The target was a bacterial ASCH domain-containing protein. Its binding site combined a short stretch near the N-terminus with a later loop and the helix that follows it.

Target sequence: MRRMSFALTKEQVKNQSKNVTRRQGWANLKPGDLVQPVEKCMGLKKGEKQKLIGGPIRILSNRPEPVDAIRISKNECVREGFPDWTAREFIALYCATNKIKPGDTCNRIHFEYVNPL

The binder was a nanobody of 121 residues, with this starting sequence: QVQLVESGGALVQPGGSLRLSCAASGFIYGDLLARWYRQAPGKEREWVARIFYIVGLTSYEDSVKGRFTISRDDARNTVYLQMNSLKPEDTAVYYCAKSYTTPDGGYKTSWGQGTQVTVSS

Predicted complex (target, then binder):
């Protein structure tokens, strides 16, 4: 089972309000795959284990799309775990963090929680 | 725990200027975004201005472009809204909101209590 790190939206994974994540380098996930959310702890030391965030998630879809395609659906920022943000704010954060442009491709991964709260 | 306190609201004549301040108290591990909103009596709250810290991007609602300027003073943990050429339709309670990282790697958003701006002759 692959592990996926959540940092800024760790609380939205804990409370299960997030069900979409856009990623670089995750093109091989398929519908039905199980993934374990983890925290990326600050400065993990040798022998220190990643902290799990609840139980596994199940992949529902994984599609390539431009980062700025998030503008098309009004609820996408809520699904990403940023309910008070606009698409423009999300695009700016995502592109700065990944050093890419709004027209560049990301993988939009939609998922569900195997054990819902 | 971060608390936001707005100040600088006042009664001014049309064409006047005000500078609003949004001072943050408490430790901010990292700033992400600051926004100003306003709410006129009987109306829904509307977005006014935004500063996105990571890339220095600012943006404004169309009716305030060229008149209002959002800025920051990181040494004082304060965000400003400079309001020039004020009009009666700018009368509202002005709120700030900040999104910021927490030491555990997540983020939070905090809201201020609001400051009253009244533009009247």
């Amino acid at each position: 089972m692959r592990r996926m790190s959540f940092a800024l939206t760790k609380e939205q994974v804990k409370n299960q309000s997030k069900n979409v994540t856009r990623r670089q380098g995750w093109a091989n996930l398929k519908p039905g795959d199980l993934v374990q959310p983890v925290e990326k702890c600050m400065g993990l030391k040798k022998g220190e284990k990643q902290k799990l965030i609840g139980g596994p998630i199940r992949i529902l879809s994984n599609r390539p799309e431009p980062v700025d395609a998030i503008r098309i659906s009004k609820n996408e920022c809520v699904r990403e775990g940023f309910p008070d943000w606009t698409a423009r704010e999300f695009i700016a954060l995502y592109c700065a963090t990944n050093k890419i442009k709004p027209g560049d491709t990301c993988n939009r991964i939609h998922f569900e929680y195997v054990n819902p709260l | 725990q971060v608390q936001l306190v707005e100040s600088g609201g006042a009664l001014v004549q049309p064409g006047g200027s005000l500078r609003l301040s949004c001072a943050a108290s408490g430790f901010i591990y990292g700033d992400l975004l600051a926004r100003w909103y306003r709410q006129a009596p009987g109306k829904e709250r509307e977005w006014v201005a935004r500063i996105f810290y990571i890339v220095g991007l600012t943006s404004y609602e169309d009716s305030v472009k060229g008149r209002f300027t959002i800025s920051r003073d990181d040494a004082r943990n304060t965000v400003y809204l400079q309001m020039n050429s004020l009009k009666p339709e700018d009368t509202a309670v002005y709120y700030c909101a900040k999104s910021y990282t927490t030491p555990d790697g997540g983020y939070k958003t905090s809201w201020g209590q609001g400051t009253q701006v009244t533009v009247s002759s």

Every structure and binding outcome here was computed, and none was measured.

At the start, the target's Trp85 lay against binder residues from all three binding loops: Leu32 and Leu33 in CDR1, Phe52 in CDR2 and Ser99 in CDR3. The binder's Arg35 and Arg50 formed salt bridges with Glu89 on the target helix, while CDR3 reached the target's Leu8, Lys10, Gly81 and Phe82. Each trial made one substitution in the current lead, the best binder so far, and was judged against it.

Checked in silico, Arg35→Ser looked like a downgrade. In CDR1, the arginine had paired with the target's Glu89 and hydrogen-bonded to the backbone of its Asp84. Serine is uncharged and probably too short for either role, and the variant could not be placed reliably on the target.

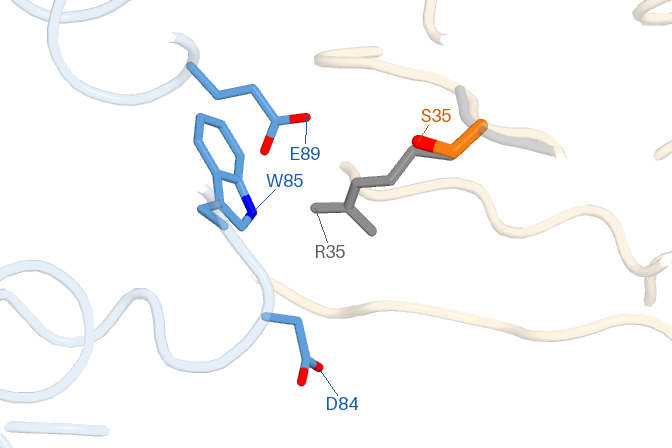
Arg35→Ser laid onto the earlier pose, with the old side chain gray, the new one orange and target residues Asp84, Trp85 and Glu89 blue. In every panel, a dashed line is a polar contact in that particular model; the text follows the consensus of the predictions, so the two can differ.

The next trial concerned Tyr107→Ile, and predicted binding worsened greatly. This CDR3 tyrosine had rested against the target's Leu8 and Phe82, with hydrogen bonds to the backbones of Leu8 and Gly81. Isoleucine, which lacks both the ring and the hydroxyl, gave no dependable pose.

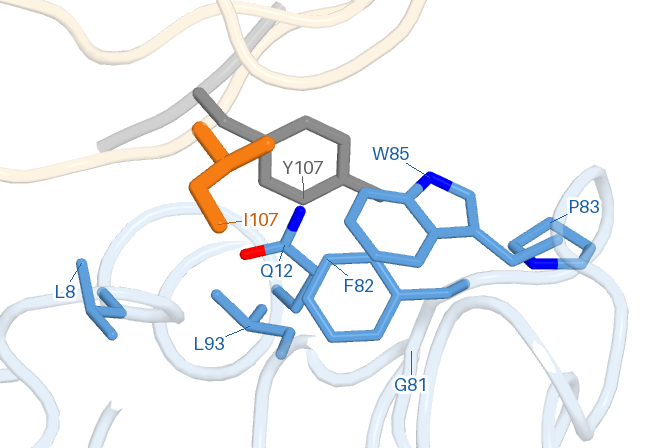
Tyr107→Ile among target residues including Leu8, Gly81 and Phe82.

For Gly106→Met, the predicted call was sharply reduced binding. The CDR3 glycine had only grazed the target's Ala7, Leu8 and Lys10, yet with methionine the binder's placement became uncertain. Glycine can adopt backbone angles that other residues resist, which may have mattered in this loop.

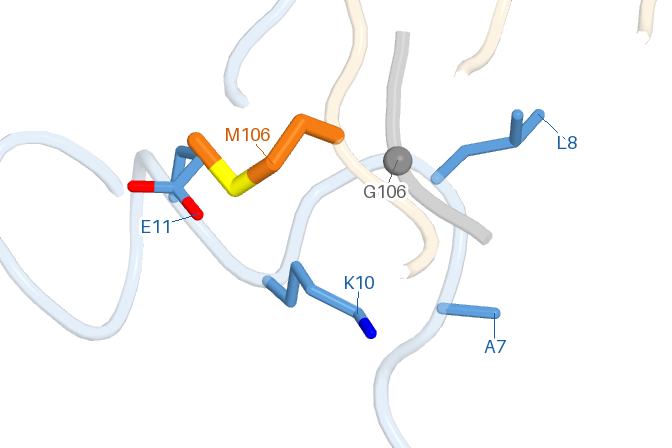
Gly106→Met laid onto the earlier pose, near the target's Ala7, Leu8, Lys10 and Glu11.

Applied to this binder, Gly105→Met was predicted to be highly detrimental. This neighbouring glycine had brushed the same three target residues, and again no convincing complex emerged. A long side chain may have crowded or reshaped CDR3 where it approached the target.

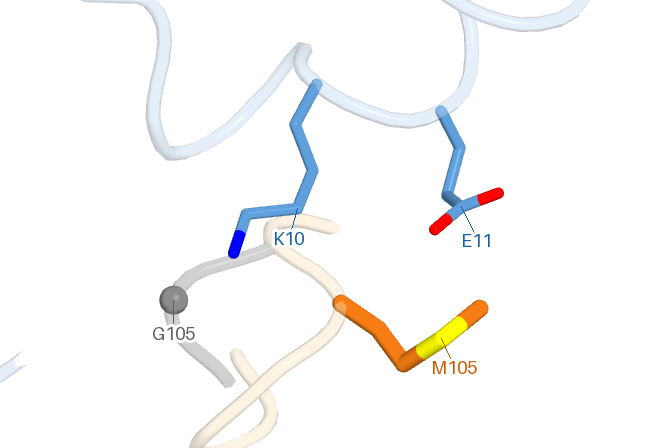
Gly105→Met laid onto the earlier pose, near the target's Lys10 and Glu11.

In the model, Tyr107→Gln appeared to leave the nanobody worse at binding. Glutamine kept the hydrogen bond to the target's Gly81, but lost the backbone bond to Leu8 and the packing against Leu8 and Phe82. The binder's Ser99 also lost its hydrogen bond to target Trp85. A polar group apparently replaced only part of what tyrosine supplied.

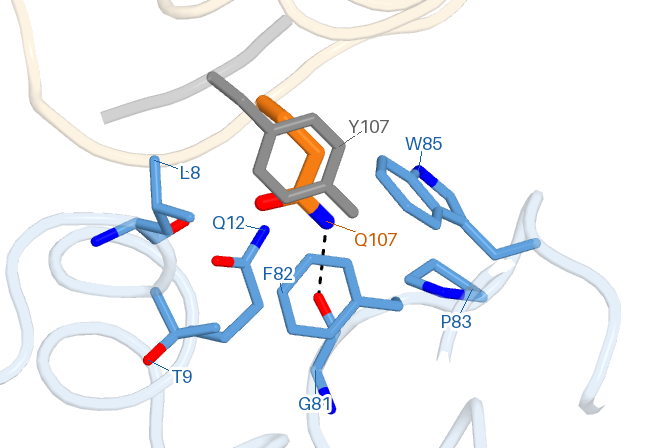
Tyr107→Gln with target residues including Leu8, Gly81, Phe82 and Trp85.

Computed binding after Leu32→Ile was much weaker. The CDR1 leucine had leaned on the target's Trp85, and its isomer yielded no trustworthy pose. The two are similarly hydrophobic but branch at different carbons, so shape was the likely issue.

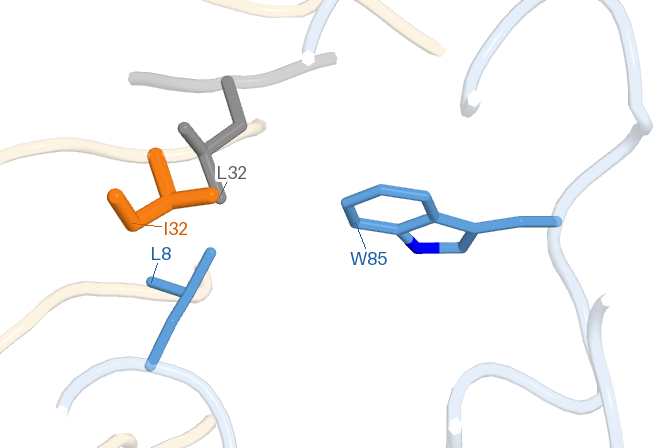
Leu32→Ile beside the target's Leu8 and Trp85.

When modelled, Leu57→Glu looked like an upgrade, and the variant became the current lead. Neither side chain held a steady target contact from this CDR2 position, so direct contacts did not explain the gain. Added negative charge may have suited a region where the binder's Arg50 had started close to the target's Arg88.

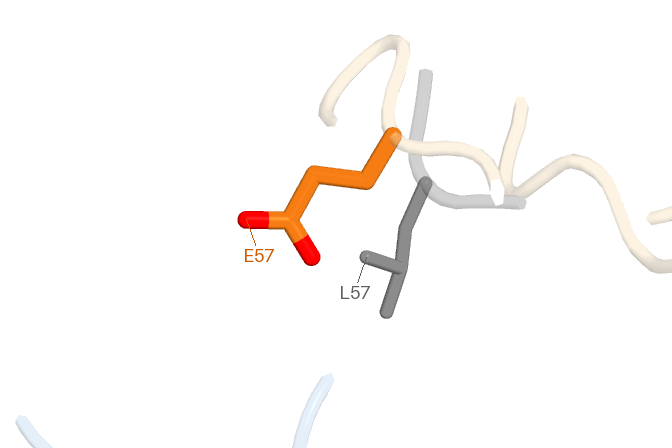
Leu57→Glu, with no target residue close enough to be drawn.

Next came Ile54→Tyr, with which predicted binding improved. In CDR2, isoleucine had touched the target's Ala96. Tyrosine instead lay against Ala92 and Leu93 on the same helix and hydrogen-bonded to the backbone of Glu89. A broad ring with a polar tip plausibly fitted this surface better, and the substitution was carried forward.

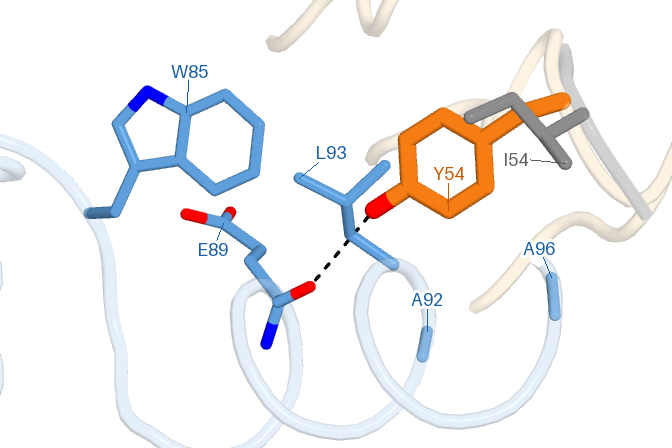
Ile54→Tyr with the target's Trp85, Glu89, Ala92, Leu93 and Ala96.

The prediction for Ser99→Phe was a large reduction in binding. The small CDR3 serine had both touched the target's Trp85 and hydrogen-bonded to it. Phenylalanine has no hydroxyl and was probably too bulky for the space, and the variant found no reliable pose.

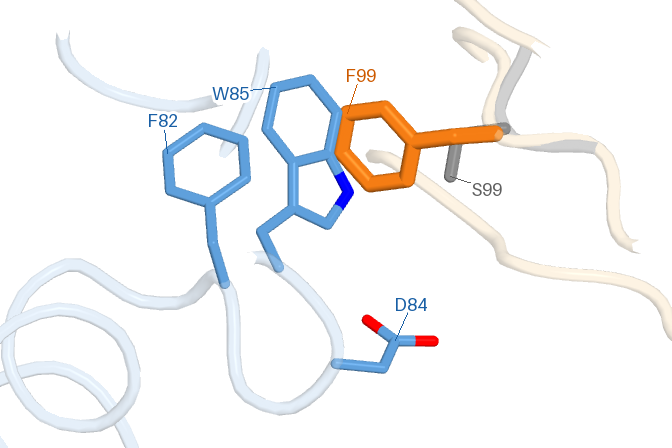
Ser99→Phe laid onto the earlier pose, near the target's Phe82, Asp84 and Trp85.

Applied to the current lead, Gly106→Ser was predicted to be detrimental. Serine still skimmed the target's Ala7 and Leu8 but no longer its Lys10, against which the binder's Asp104 also stopped packing. The binder's Tyr54 traded target Glu89 and Ala92 for Ala96. Even a small side chain here seemed to disturb the wider fit.

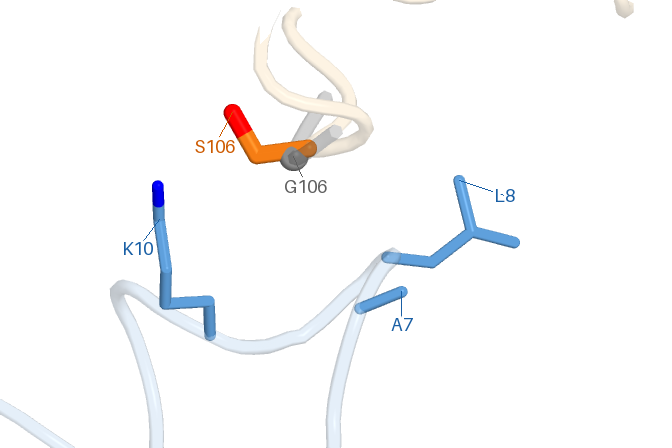
Gly106→Ser near the target's Ala7, Leu8 and Lys10.

In the model, Leu32→Phe left the nanobody far worse at binding. The ring reached the target's Leu8 and Leu93 as well as Trp85. However, the binder's Arg35 switched its salt bridge from target Glu89 to Asp84, and binder residues Tyr54 and Ser99 lost their hydrogen bonds to the target. Extra bulk apparently gained local packing at the expense of polar contacts.

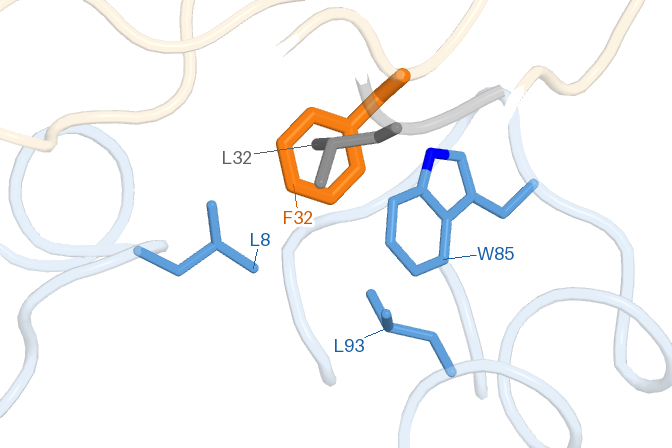
Leu32→Phe among the target's Leu8, Trp85 and Leu93.

Predicted binding after Leu32→Tyr was much weaker. Where leucine had nestled against the target's Trp85, tyrosine produced no credible complex. Together with isoleucine and phenylalanine, this suggested a space closely matched to leucine's size and shape.

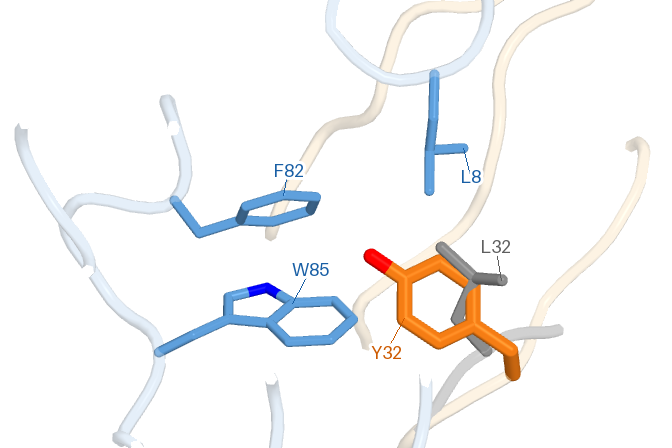
Leu32→Tyr laid onto the earlier pose, near the target's Leu8, Phe82 and Trp85.

Checked computationally, Tyr107→Leu looked like a severe downgrade. Leucine kept the backbone bond to the target's Leu8 and contacted Leu8, Phe82 and Trp85, but the hydrogen bond to Gly81 disappeared. The binder's Gly105 also lost a backbone bond to target Leu8, and its Asp104 drew away from target Lys10. Hydrophobic packing alone seemed insufficient here.

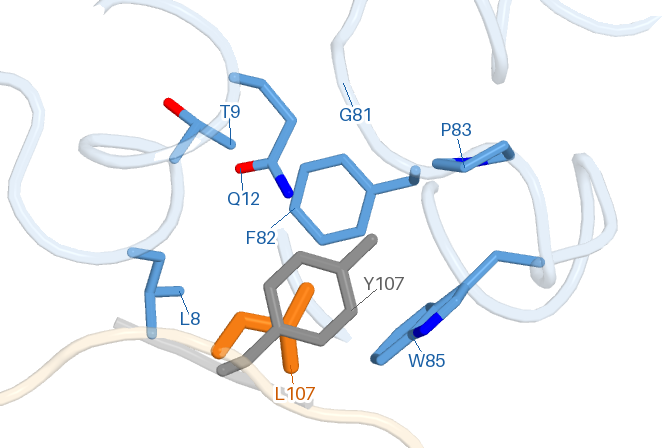
Tyr107→Leu with target residues including Leu8, Gly81, Phe82 and Trp85.

The following trial concerned Phe52→Ile, and modelled binding improved. In the current lead, this CDR2 phenylalanine lay against the target's Arg88, Glu89 and Ala92, and isoleucine kept only the latter two. The binder's Tyr54 shifted from target Glu89 and Ala92 to Ala96, and its Asp104 lost packing with target Lys10. These contacts did not readily explain the gain, though a smaller side chain may have sat more comfortably against the helix. The substitution was kept.

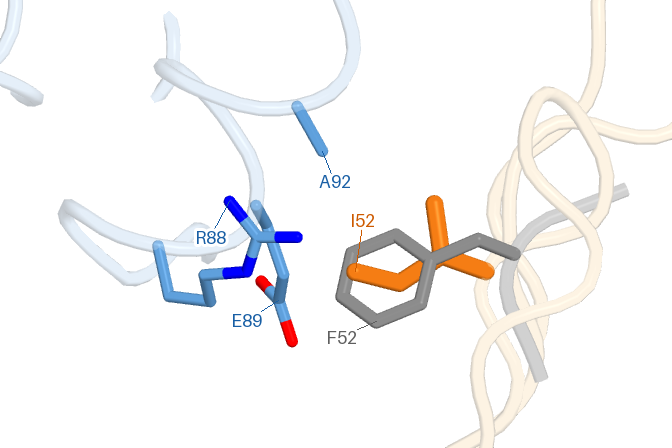
Phe52→Ile beside the target's Arg88, Glu89 and Ala92.

For Arg50→Tyr, the predicted call was greatly reduced binding. Tyrosine contacted the target's Arg88, Glu89 and Ala92 from CDR2, but gave up the salt bridge to Glu89. Elsewhere in the binder, Trp47 and Val55 gained packing while Leu32, Ile52 and Tyr54 lost some. The new contacts apparently could not make up for the missing charge pair and the altered fit.

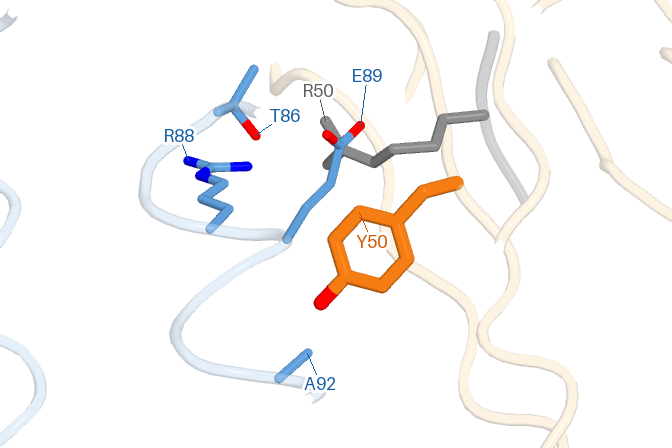
Arg50→Tyr with the target's Thr86, Arg88, Glu89 and Ala92.

Applied to the current lead, Tyr29→Leu was predicted to be neutral for binding and was not kept. Neither residue consistently reached the target from this CDR1 position, which probably explained the tolerance. Other contacts shifted without evident net benefit, including a new backbone bond between the binder's Gly106 and the target's Ala7.

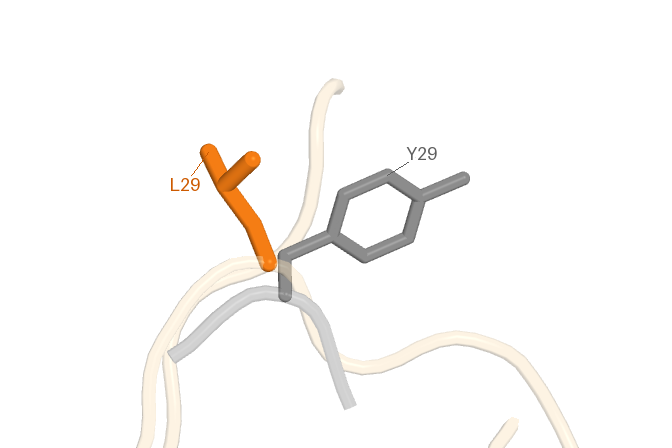
Tyr29→Leu, with no target residue near enough to be drawn.

In the model, Gly106→Arg appeared to leave the nanobody worse at binding. Where glycine had made only glancing contact, arginine lay against the target's Lys10 and formed a salt bridge with its Glu11. The binder's Thr109 also gained a hydrogen bond to target Asp84. These favorable-looking contacts did not explain the decline, but methionine and serine had also fared worse, suggesting that the loop depended on glycine itself.

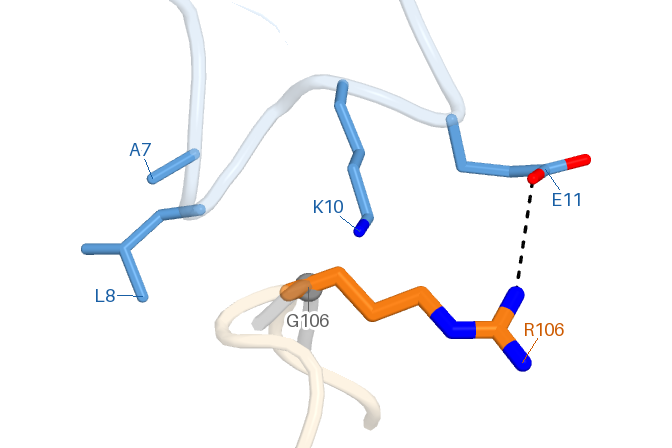
Gly106→Arg near the target's Ala7, Leu8, Lys10 and Glu11.

The best design overall carried Leu57→Glu + Ile54→Tyr + Phe52→Ile, all in CDR2. It ranked far above the start in predicted binding, and its interface was modelled with confidence. In this complex the binder's Glu57 formed a salt bridge with the target's Arg88, a contact that had not been steady when the glutamate was introduced.

Final sequence: QVQLVESGGALVQPGGSLRLSCAASGFIYGDLLARWYRQAPGKEREWVARIIYYVGETSYEDSVKGRFTISRDDARNTVYLQMNSLKPEDTAVYYCAKSYTTPDGGYKTSWGQGTQVTVSS

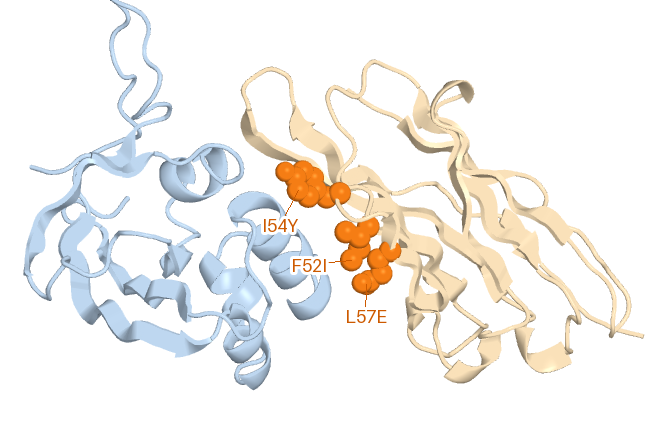
The whole final complex, with the target pale blue, the binder pale orange and the side chains that differ from the start as orange spheres.

Taken together, the predictions favored a binder that surrounded the target's Trp85 with closely fitting side chains: leucine at position 32, the untested Leu33 beside it, and a small hydrogen-bonding serine at 99. They favored complementary charges along the target helix, with the binder's Arg35 and Arg50 facing Glu89 and its Glu57 facing Arg88. The helix's hydrophobic patch of Ala92, Leu93 and Ala96 was best served by isoleucine at binder position 52 and tyrosine at 54, alongside Val55.

In CDR3, the predictions favored glycines at 105 and 106 and tyrosine at 107, which combined packing against the target's Leu8 and Phe82 with a hydrogen bond to its Gly81. They argued against removing either arginine, reshaping position 32, putting bulk at 99, adding side chains to the glycines, or keeping only the polar or the hydrophobic half of Tyr107's role, even when a replacement made new contacts of its own.